# Tuning a minibinder against the FliS chaperone

The starting design is a helical minibinder of 65 residues. Its target is FliS, a bacterial flagellar secretion chaperone.

Target sequence: MNAYTKNARAAYVKKDLENLSREEIVVKLYEALRIRLQAAIEEINDGNIARKAEHLSRGLAIVLELQASLDMEQGGEIAVNLNSLYNYLVSDLVTANLKNDTQKIVEALKVVEPLLEAWTEIARGKKSEARPEGENVEYVASSSQPDLTAINY

Starting binder: NMTFLERLLEALENGEEAAFRSEIKELAKEAFKAFKVSNLLSAAKEFFGDEDPEFFLEEEEEEEE

Predicted complex (target, then binder):
């Protein structure tokens, strides 16, 4: 029950993935992405090209999954903007992986870190309640309506 | 009057950190609406798995088999 116990809260998340809010899921994906990108920089600097490739491949997979999770039909301009941002990240990281270019990874981090900060702030604002039942039911009804939710906007 | 991405990259290249971060924060505030919850859950299961606890605290991998 020591430093690993402080990380036990994160370990409990693996058992409750279905109970995580979408905000928390996005935060975890971005945290994993940042870790991979930072590790890739270190491996390039240490000359460990195979390990760098593993980190960048995992990071790229995270970006592609985030991109695939976009609702391009109902997400509007924001989905378009995120999609273009993810296209940029993919292109940037593919180039970094081919050329061992840490500057390209640093540029990707400059995008990822502010996103992670903003997502974290939003998730923390909601976590202080631990999702109590006090939320508006109409929010739930809107998200639970099948095809009519396609015209939410 | 360029696309969102072009504005963002220009701010980054010019070192306009406050404008860059403001664009990012505004995007993030609304971005949850751009994701399908089921898709996000599927992605999380792929990378974290409810049976794959080793992702969180990587001690040495251990093979029982």
């Amino acid at each position: 029950m020591n430093a690993y116990t402080k990380n036990a809260r994160a370990a409990y998340v693996k058992k409750d993935l279905e109970n995580l809010s979408r905000e928390e899921i996005v935060v975890k994906l971005y945290e994993a992405l940042r870790i991979r990108l930072q590790a890739a920089i270190e491996e390039i600097n240490d000359g460990n090209i195979a390990r760098k490739a593993e980190h960048l491949s995992r990071g790229l997979a995270i970006v592609l999954e985030l991109q695939a999770s976009l609702d391009m039909e109902q997400g509007g301009e924001i989905a378009v903007n995120l999609n273009s941002l993810y296209n940029y990240l993919v292109s940037d990281l593919v180039t970094a992986n081919l050329k061992n270019d840490t500057q390209k990874i640093v540029e990707a981090l400059k995008v990822v870190e502010p996103l992670l900060e903003a997502w974290t702030e939003i998730a923390r604002g909601k976590k202080s309640e631990a999702r109590p039942e006090g939320e508006n039911v109409e929010y739930v009804a809107s998200s639970s309506q099948p095809d009519l939710t396609a015209i939410n906007y | 009057n360029m696309t969102f991405l072009e504005r963002l990259l220009e701010a980054l290249e010019n070192g306009e950190e406050a404008a860059f971060r403001s664009e990012i924060k505004e995007l993030a505030k609304e971005a949850f609406k751009a994701f399908k919850v089921s898709n996000l859950l599927s992605a999380a299961k792929e990378f974290f798995g409810d049976e794959d606890p080793e992702f969180f605290l990587e001690e040495e991998e251990e093979e029982e088999e």

The binder's first helix lies against FliS Asn81 to Tyr88, and its second runs along the target helix bearing Pro114 and Trp119. A loop tucks binder Phe35 among hydrophobic target residues, and the third helix sits between FliS Ile25 and Glu65.

All structures and binding verdicts here come from computation, not from experiments. Each design changes the parent sequence, meaning the best binder so far.

## 1. What do Lys29→Tyr, Ala31→Ser and Glu46→Lys do?

Binder Lys29 grazes FliS Ile122, Ala31 rests on FliS Trp119, and Glu46 sits near the like-charged FliS Glu65.

Prediction: The trio is superior by the score and becomes the parent sequence. Tyr29 lies on FliS Ala118 and Ile122 and hydrogen-bonds to Glu121, while Ser31 meets FliS Leu82. Lys46 turns a repulsion into a salt bridge with Glu65, a plausible benefit, though this design cannot separate the three changes.

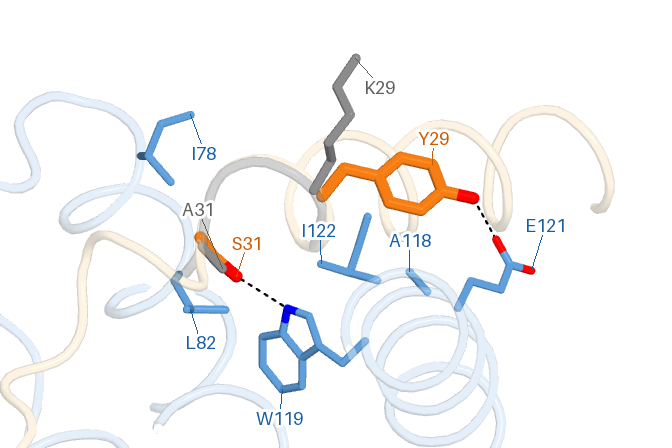
Lys29→Tyr and Ala31→Ser near FliS Leu82, Trp119 and Ile122, with old side chains gray, new ones orange and target residues blue. The close-ups each come from a single predicted structure, whose polar contacts are dashed; the text goes by what most predictions agree on, which may be fewer bonds.

## 2. How do Phe4→Leu, Ala28→Leu and Phe35→Met fare?

Binder Phe4 touches FliS Asn81, and Ala28 skims FliS Leu115, Ala118 and Trp119. Phe35 nestles among target residues including Val26, Leu66, Leu70 and Trp119.

Prediction: These changes are expected to diminish binding sharply, and no reliable placement emerges. Losing the ring at 35 or crowding position 28 could be responsible.

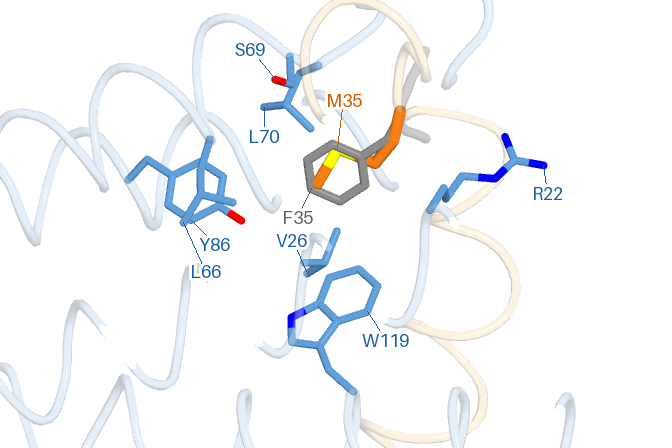
Phe35→Met with FliS Val26, Leu66, Leu70 and Trp119.

## 3. What about Ala28→Trp, Phe35→Leu and Glu51→Asp?

Binder Ala28 and Phe35 sit as just described, while Glu51 has no lasting target contact.

Prediction: The design is far inferior by the score, with its position on FliS uncertain. Again a larger residue at 28 accompanies loss of the ring at 35, so their effects remain entangled.

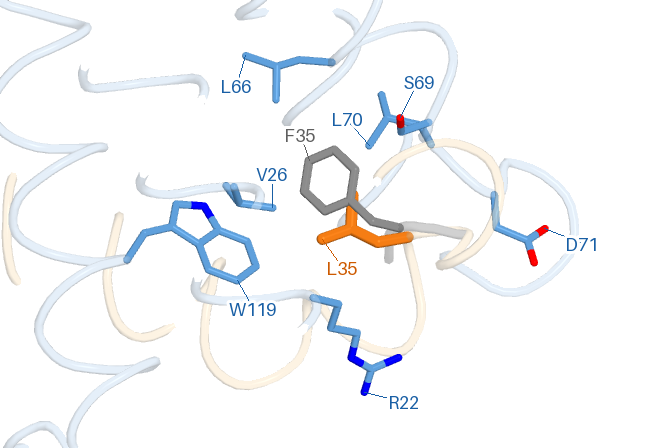
Phe35→Leu with FliS Val26, Leu66, Leu70 and Trp119.

## 4. What does Phe47→Ser do?

Binder Phe47 covers FliS Leu29, Ala61, Ile62 and Glu65.

Prediction: Modelled binding is about the same, so the parent sequence stays. Serine reaches only Ile62 of those four, suggesting that this patch does not require a large ring.

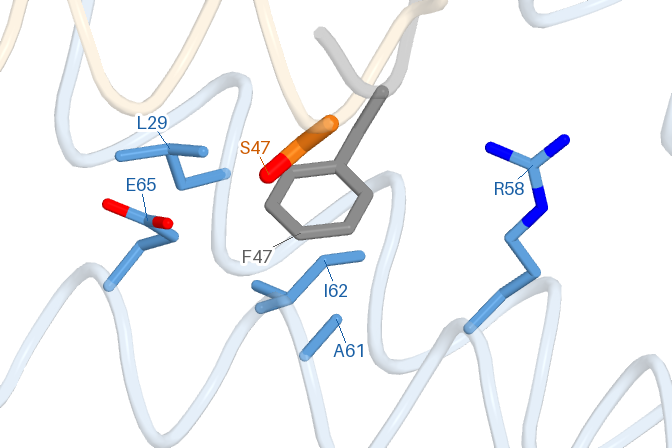
Phe47→Ser beside FliS Leu29, Ala61, Ile62 and Glu65.

## 5. How does Glu17→Leu play out?

Binder Glu17 only brushes FliS Lys110.

Prediction: This change is predicted to diminish binding. Leucine finds no steady partner, and binder Phe32 loses its backbone hydrogen bond to FliS Arg22. Glutamate may offer a loose attraction to Lys110, but the contacts explain little.

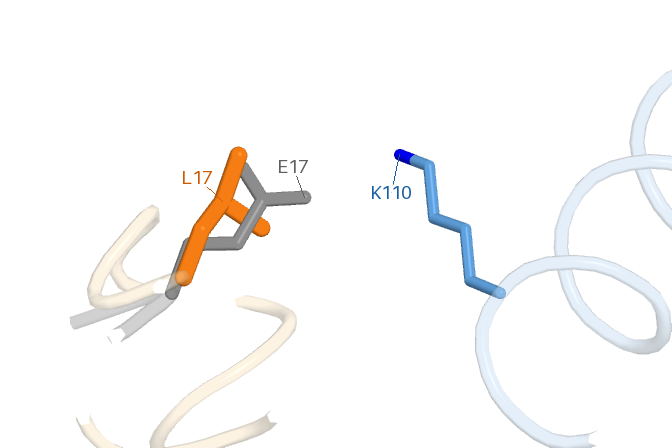
Glu17→Leu near FliS Lys110.

## 6. What follows from Ser31→Asp, Lys36→His and Lys45→Ile?

Binder Ser31 touches FliS Leu82. Lys36 lies against FliS Asp71 and shares a backbone hydrogen bond with FliS Ser69, while Lys45 forms a salt bridge with FliS Glu18.

Prediction: Computed binding falls steeply, leaving no dependable pose. Placing a charge in greasy surroundings at 31 may be costly, as may removing two lysines from acidic neighbors.

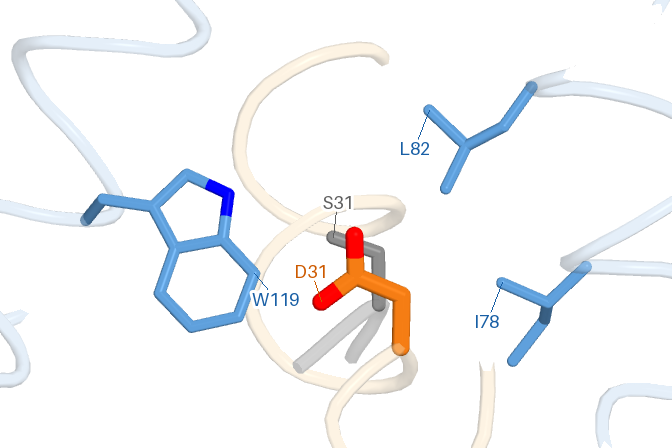
Ser31→Asp with FliS Ile78, Leu82 and Trp119.

## 7. What happens with Lys25→Phe?

Binder Lys25 lies along FliS Pro114 and Ala118 and forms salt bridges with FliS Glu117 and Glu121.

Prediction: The two are about level by the score, and the parent sequence stands. Phenylalanine gives up both salt bridges and leans on FliS Ile122, so those charge pairs appear dispensable.

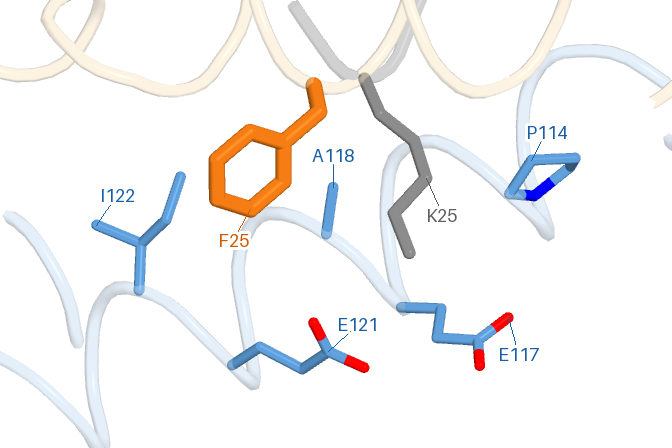
Lys25→Phe near FliS Glu117, Glu121 and Ile122.

## 8. What does Tyr29→Lys reveal?

Binder Tyr29 contacts FliS Ala118, Glu121 and Ile122. This change restores the starting residue.

Prediction: Expected binding hardly moves, and the parent sequence keeps tyrosine. Lysine merely grazes Ile122, so the gain in design 1 probably owes more to Ser31, Lys46 or both.

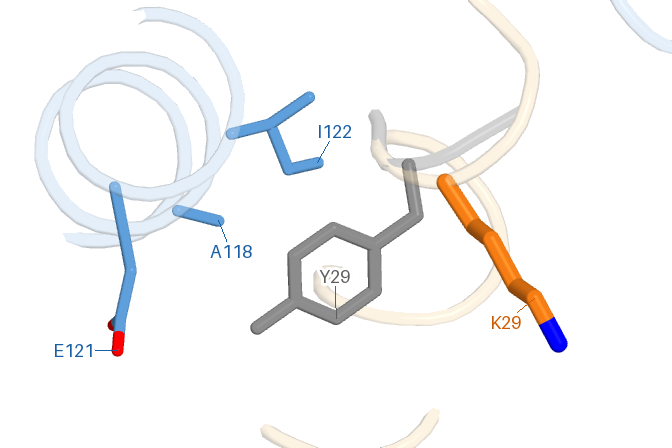
Tyr29→Lys beside FliS Ala118, Glu121 and Ile122.

## 9. How does Phe32→Asn fare?

Binder Phe32 rests against FliS Glu23, and its backbone hydrogen-bonds to FliS Arg22.

Prediction: The change is predicted to boost binding and joins the parent sequence. Asparagine keeps the backbone bond and drops the Glu23 contact. With no new contact to explain the gain, a bulky ring may simply suit this charged spot poorly.

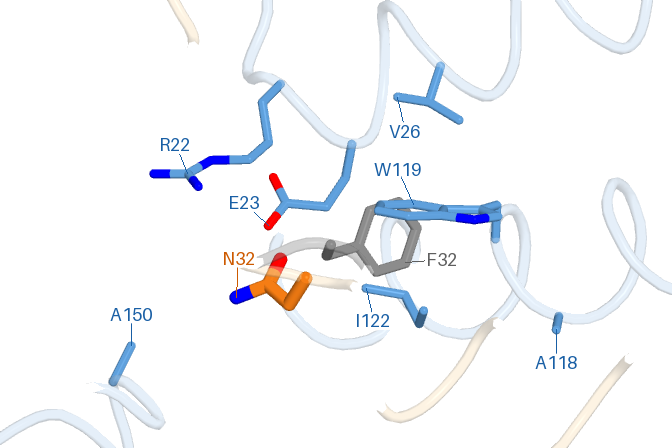
Phe32→Asn near FliS Arg22, Glu23 and Trp119.

## 10. What about Lys25→Leu?

Binder Lys25 still pairs with FliS Glu117 and Glu121.

Prediction: The result is essentially a tie by the score, so lysine stays. Leucine lies on FliS Pro114, Glu117 and Ala118 without salt bridges. As with phenylalanine, nonpolar contact seems to serve about as well as charge.

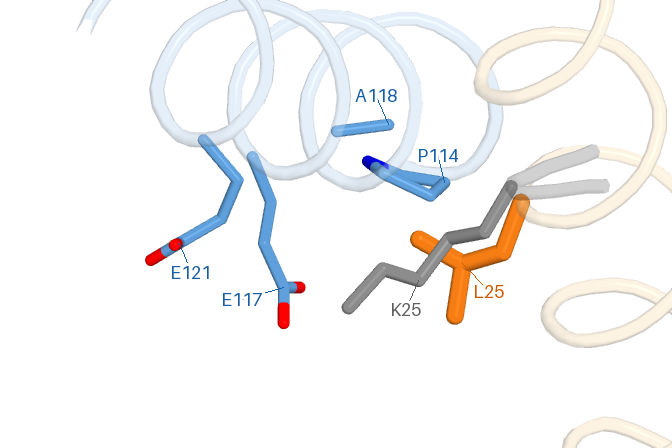
Lys25→Leu with FliS Pro114, Glu117, Ala118 and Glu121.

## 11. What do Ile24→Glu, Ala28→Gly and Phe47→Trp do?

Binder Ile24 sits on FliS Val111, Pro114 and Leu115. Ala28 lightly touches the same target helix, and Phe47 covers the patch around FliS Ile62.

Prediction: This design is much inferior by the score and has no trustworthy pose. A charge on a hydrophobic surface is one suspect, but glycine can also loosen a helix, and tryptophan may not fit.

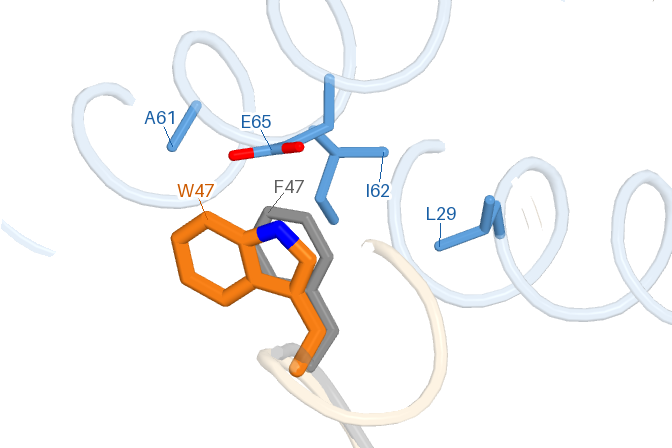
Phe47→Trp beside FliS Leu29, Ala61, Ile62 and Glu65.

## 12. How do Leu9→Gln, Ala43→Phe and Glu60→Asp play out?

Binder Leu9 touches FliS Tyr88, Ala43 touches FliS Glu65, and Glu60 has no regular partner.

Prediction: Modelled binding is roughly unchanged, and the parent sequence remains. The binder shifts, and Phe43 spreads over FliS Leu29, Ala61, Ile62 and Glu65, while binder positions 5 and 9 both leave Tyr88. Gains and losses may cancel.

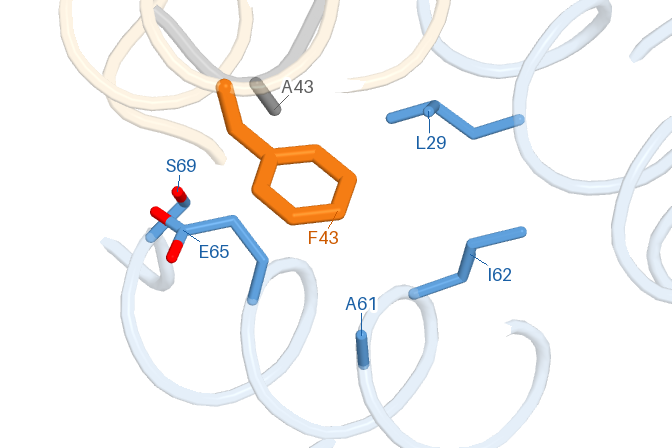
Ala43→Phe with FliS Leu29, Ala61, Ile62 and Glu65.

## 13. What happens with Ile24→Leu?

Binder Ile24 meets FliS Val111, Pro114 and Leu115.

Prediction: Leucine is superior by the score and is carried forward. It keeps all three contacts and reaches FliS Leu85, which binder Leu5 now touches too. Branching farther from the backbone probably fits this hydrophobic surface better.

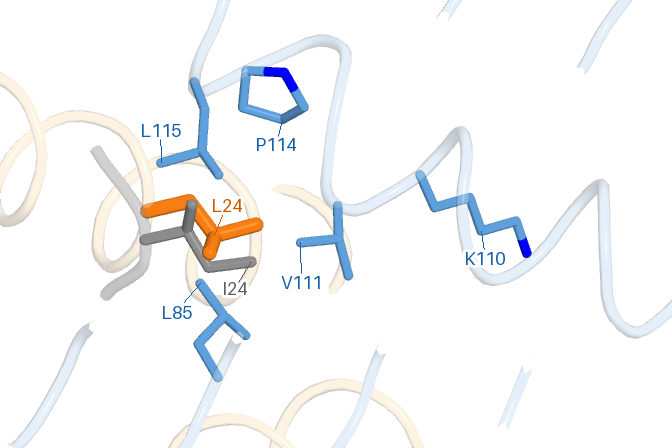
Ile24→Leu among FliS Leu85, Val111, Pro114 and Leu115.

## 14. What follows from Ser31→Tyr, Leu41→Met and Glu61→Trp?

Binder Ser31 now touches FliS Trp119, Leu41 touches FliS Ile25, and Glu61 forms a salt bridge with FliS Arg9.

Prediction: The set is predicted to diminish binding greatly. Tyr31 adds FliS Ile78 and Met41 adds FliS Leu17 and Glu18, but the salt bridge disappears and binder Leu24 loses FliS Leu85. Tyrosine may wedge the surfaces apart, though no change is tested alone.

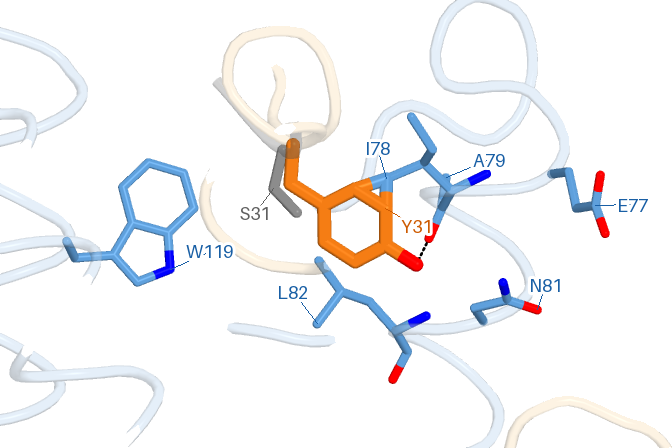
Ser31→Tyr near FliS Ile78, Leu82 and Trp119.

## 15. What about Asn32→Ala, Val37→Lys and Phe47→Ile?

Binder Asn32 bonds to FliS Arg22 through its backbone, and Val37 leans on that same arginine. Phe47 covers FliS Leu29, Ala61, Ile62 and Glu65.

Prediction: Together they are expected to boost binding, giving a new parent sequence. The pose shifts, with Ala32 and Ile47 preserving their predecessors' contacts. Lys37 adds FliS Ile25 and a hydrogen bond to the backbone of FliS Leu20. Its longer reach may help, but the credit belongs to the set.

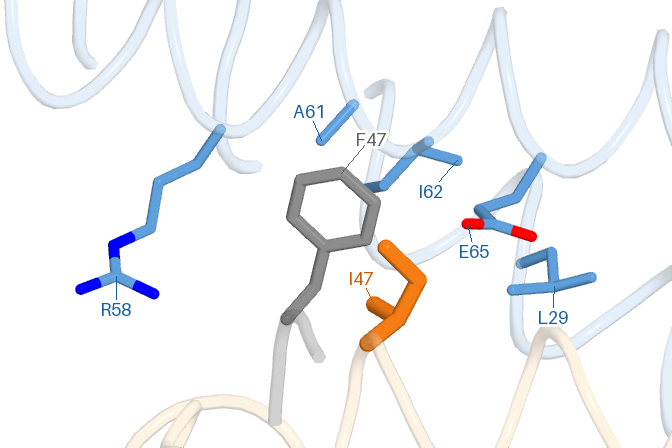
Phe47→Ile with FliS Leu29, Ala61, Ile62 and Glu65.

## 16. How do Leu5→Ala, Lys36→Leu and Phe56→Glu fare?

Binder Leu5 lies on FliS Ser84, Leu85 and Tyr88. Lys36 touches FliS Asp71, and Phe56 makes no stable target contact.

Prediction: The design is far inferior by the score. The binder shifts, Ala5 falls short of Tyr88, and Leu36 only skims Asp71 and FliS Arg22. Lost packing and a lost positive charge near Asp71 could both contribute.

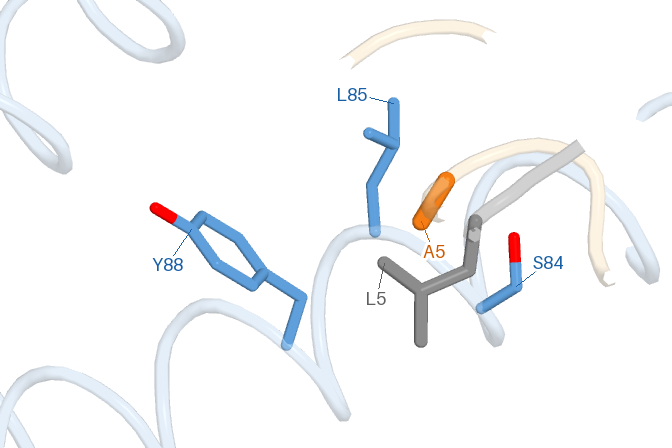
Leu5→Ala beside FliS Ser84, Leu85 and Tyr88.

## What FliS wants from a binder

Design 15 is the best overall, with a confidently modelled interface and predicted binding far above the start. It carries Ile24→Leu, Lys29→Tyr, Ala31→Ser, Phe32→Ala, Val37→Lys, Glu46→Lys and Phe47→Ile.

Final binder: NMTFLERLLEALENGEEAAFRSELKELAYESAKAFKKSNLLSAAKKIFGDEDPEFFLEEEEEEEE

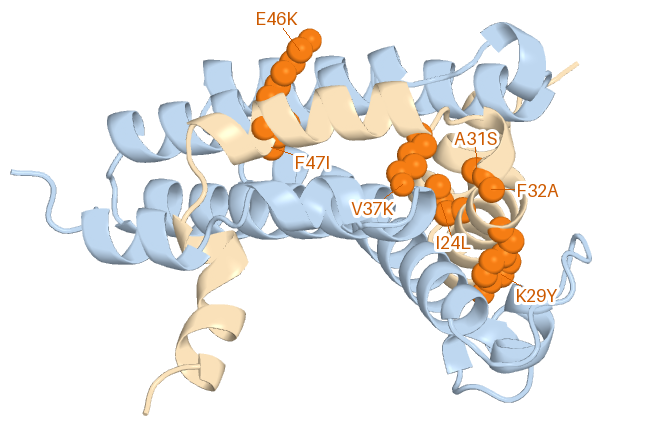
The final complex, with FliS pale blue, the binder pale orange and side chains that differ from the start as orange spheres.

The predictions favor a hydrophobic core of binder contacts: Leu24 against FliS Leu85 and Leu115, Phe35 beside FliS Leu66 and Trp119, and Leu5 on FliS Tyr88. Binder Leu40, Leu41 and Phe48 extend it along the target surface from Leu17 to Ala32. Binder positions 28, 31 and 32 appear to suit small side chains, while 25, 29 and 47 tolerate variety.

Around that core, the favored binder keeps Glu17 and places lysines at 36, 45 and 46, facing FliS Asp71, Glu18 and Glu65. Its Lys37 reaches the target backbone.

The predictions argue against leucine at binder position 17 and phenylalanine at 32. More tentatively, since these changes come only in groups, they discourage replacing Phe35, Ala28 or Lys36, putting acids at 24 or 31, and adding bulk at 31.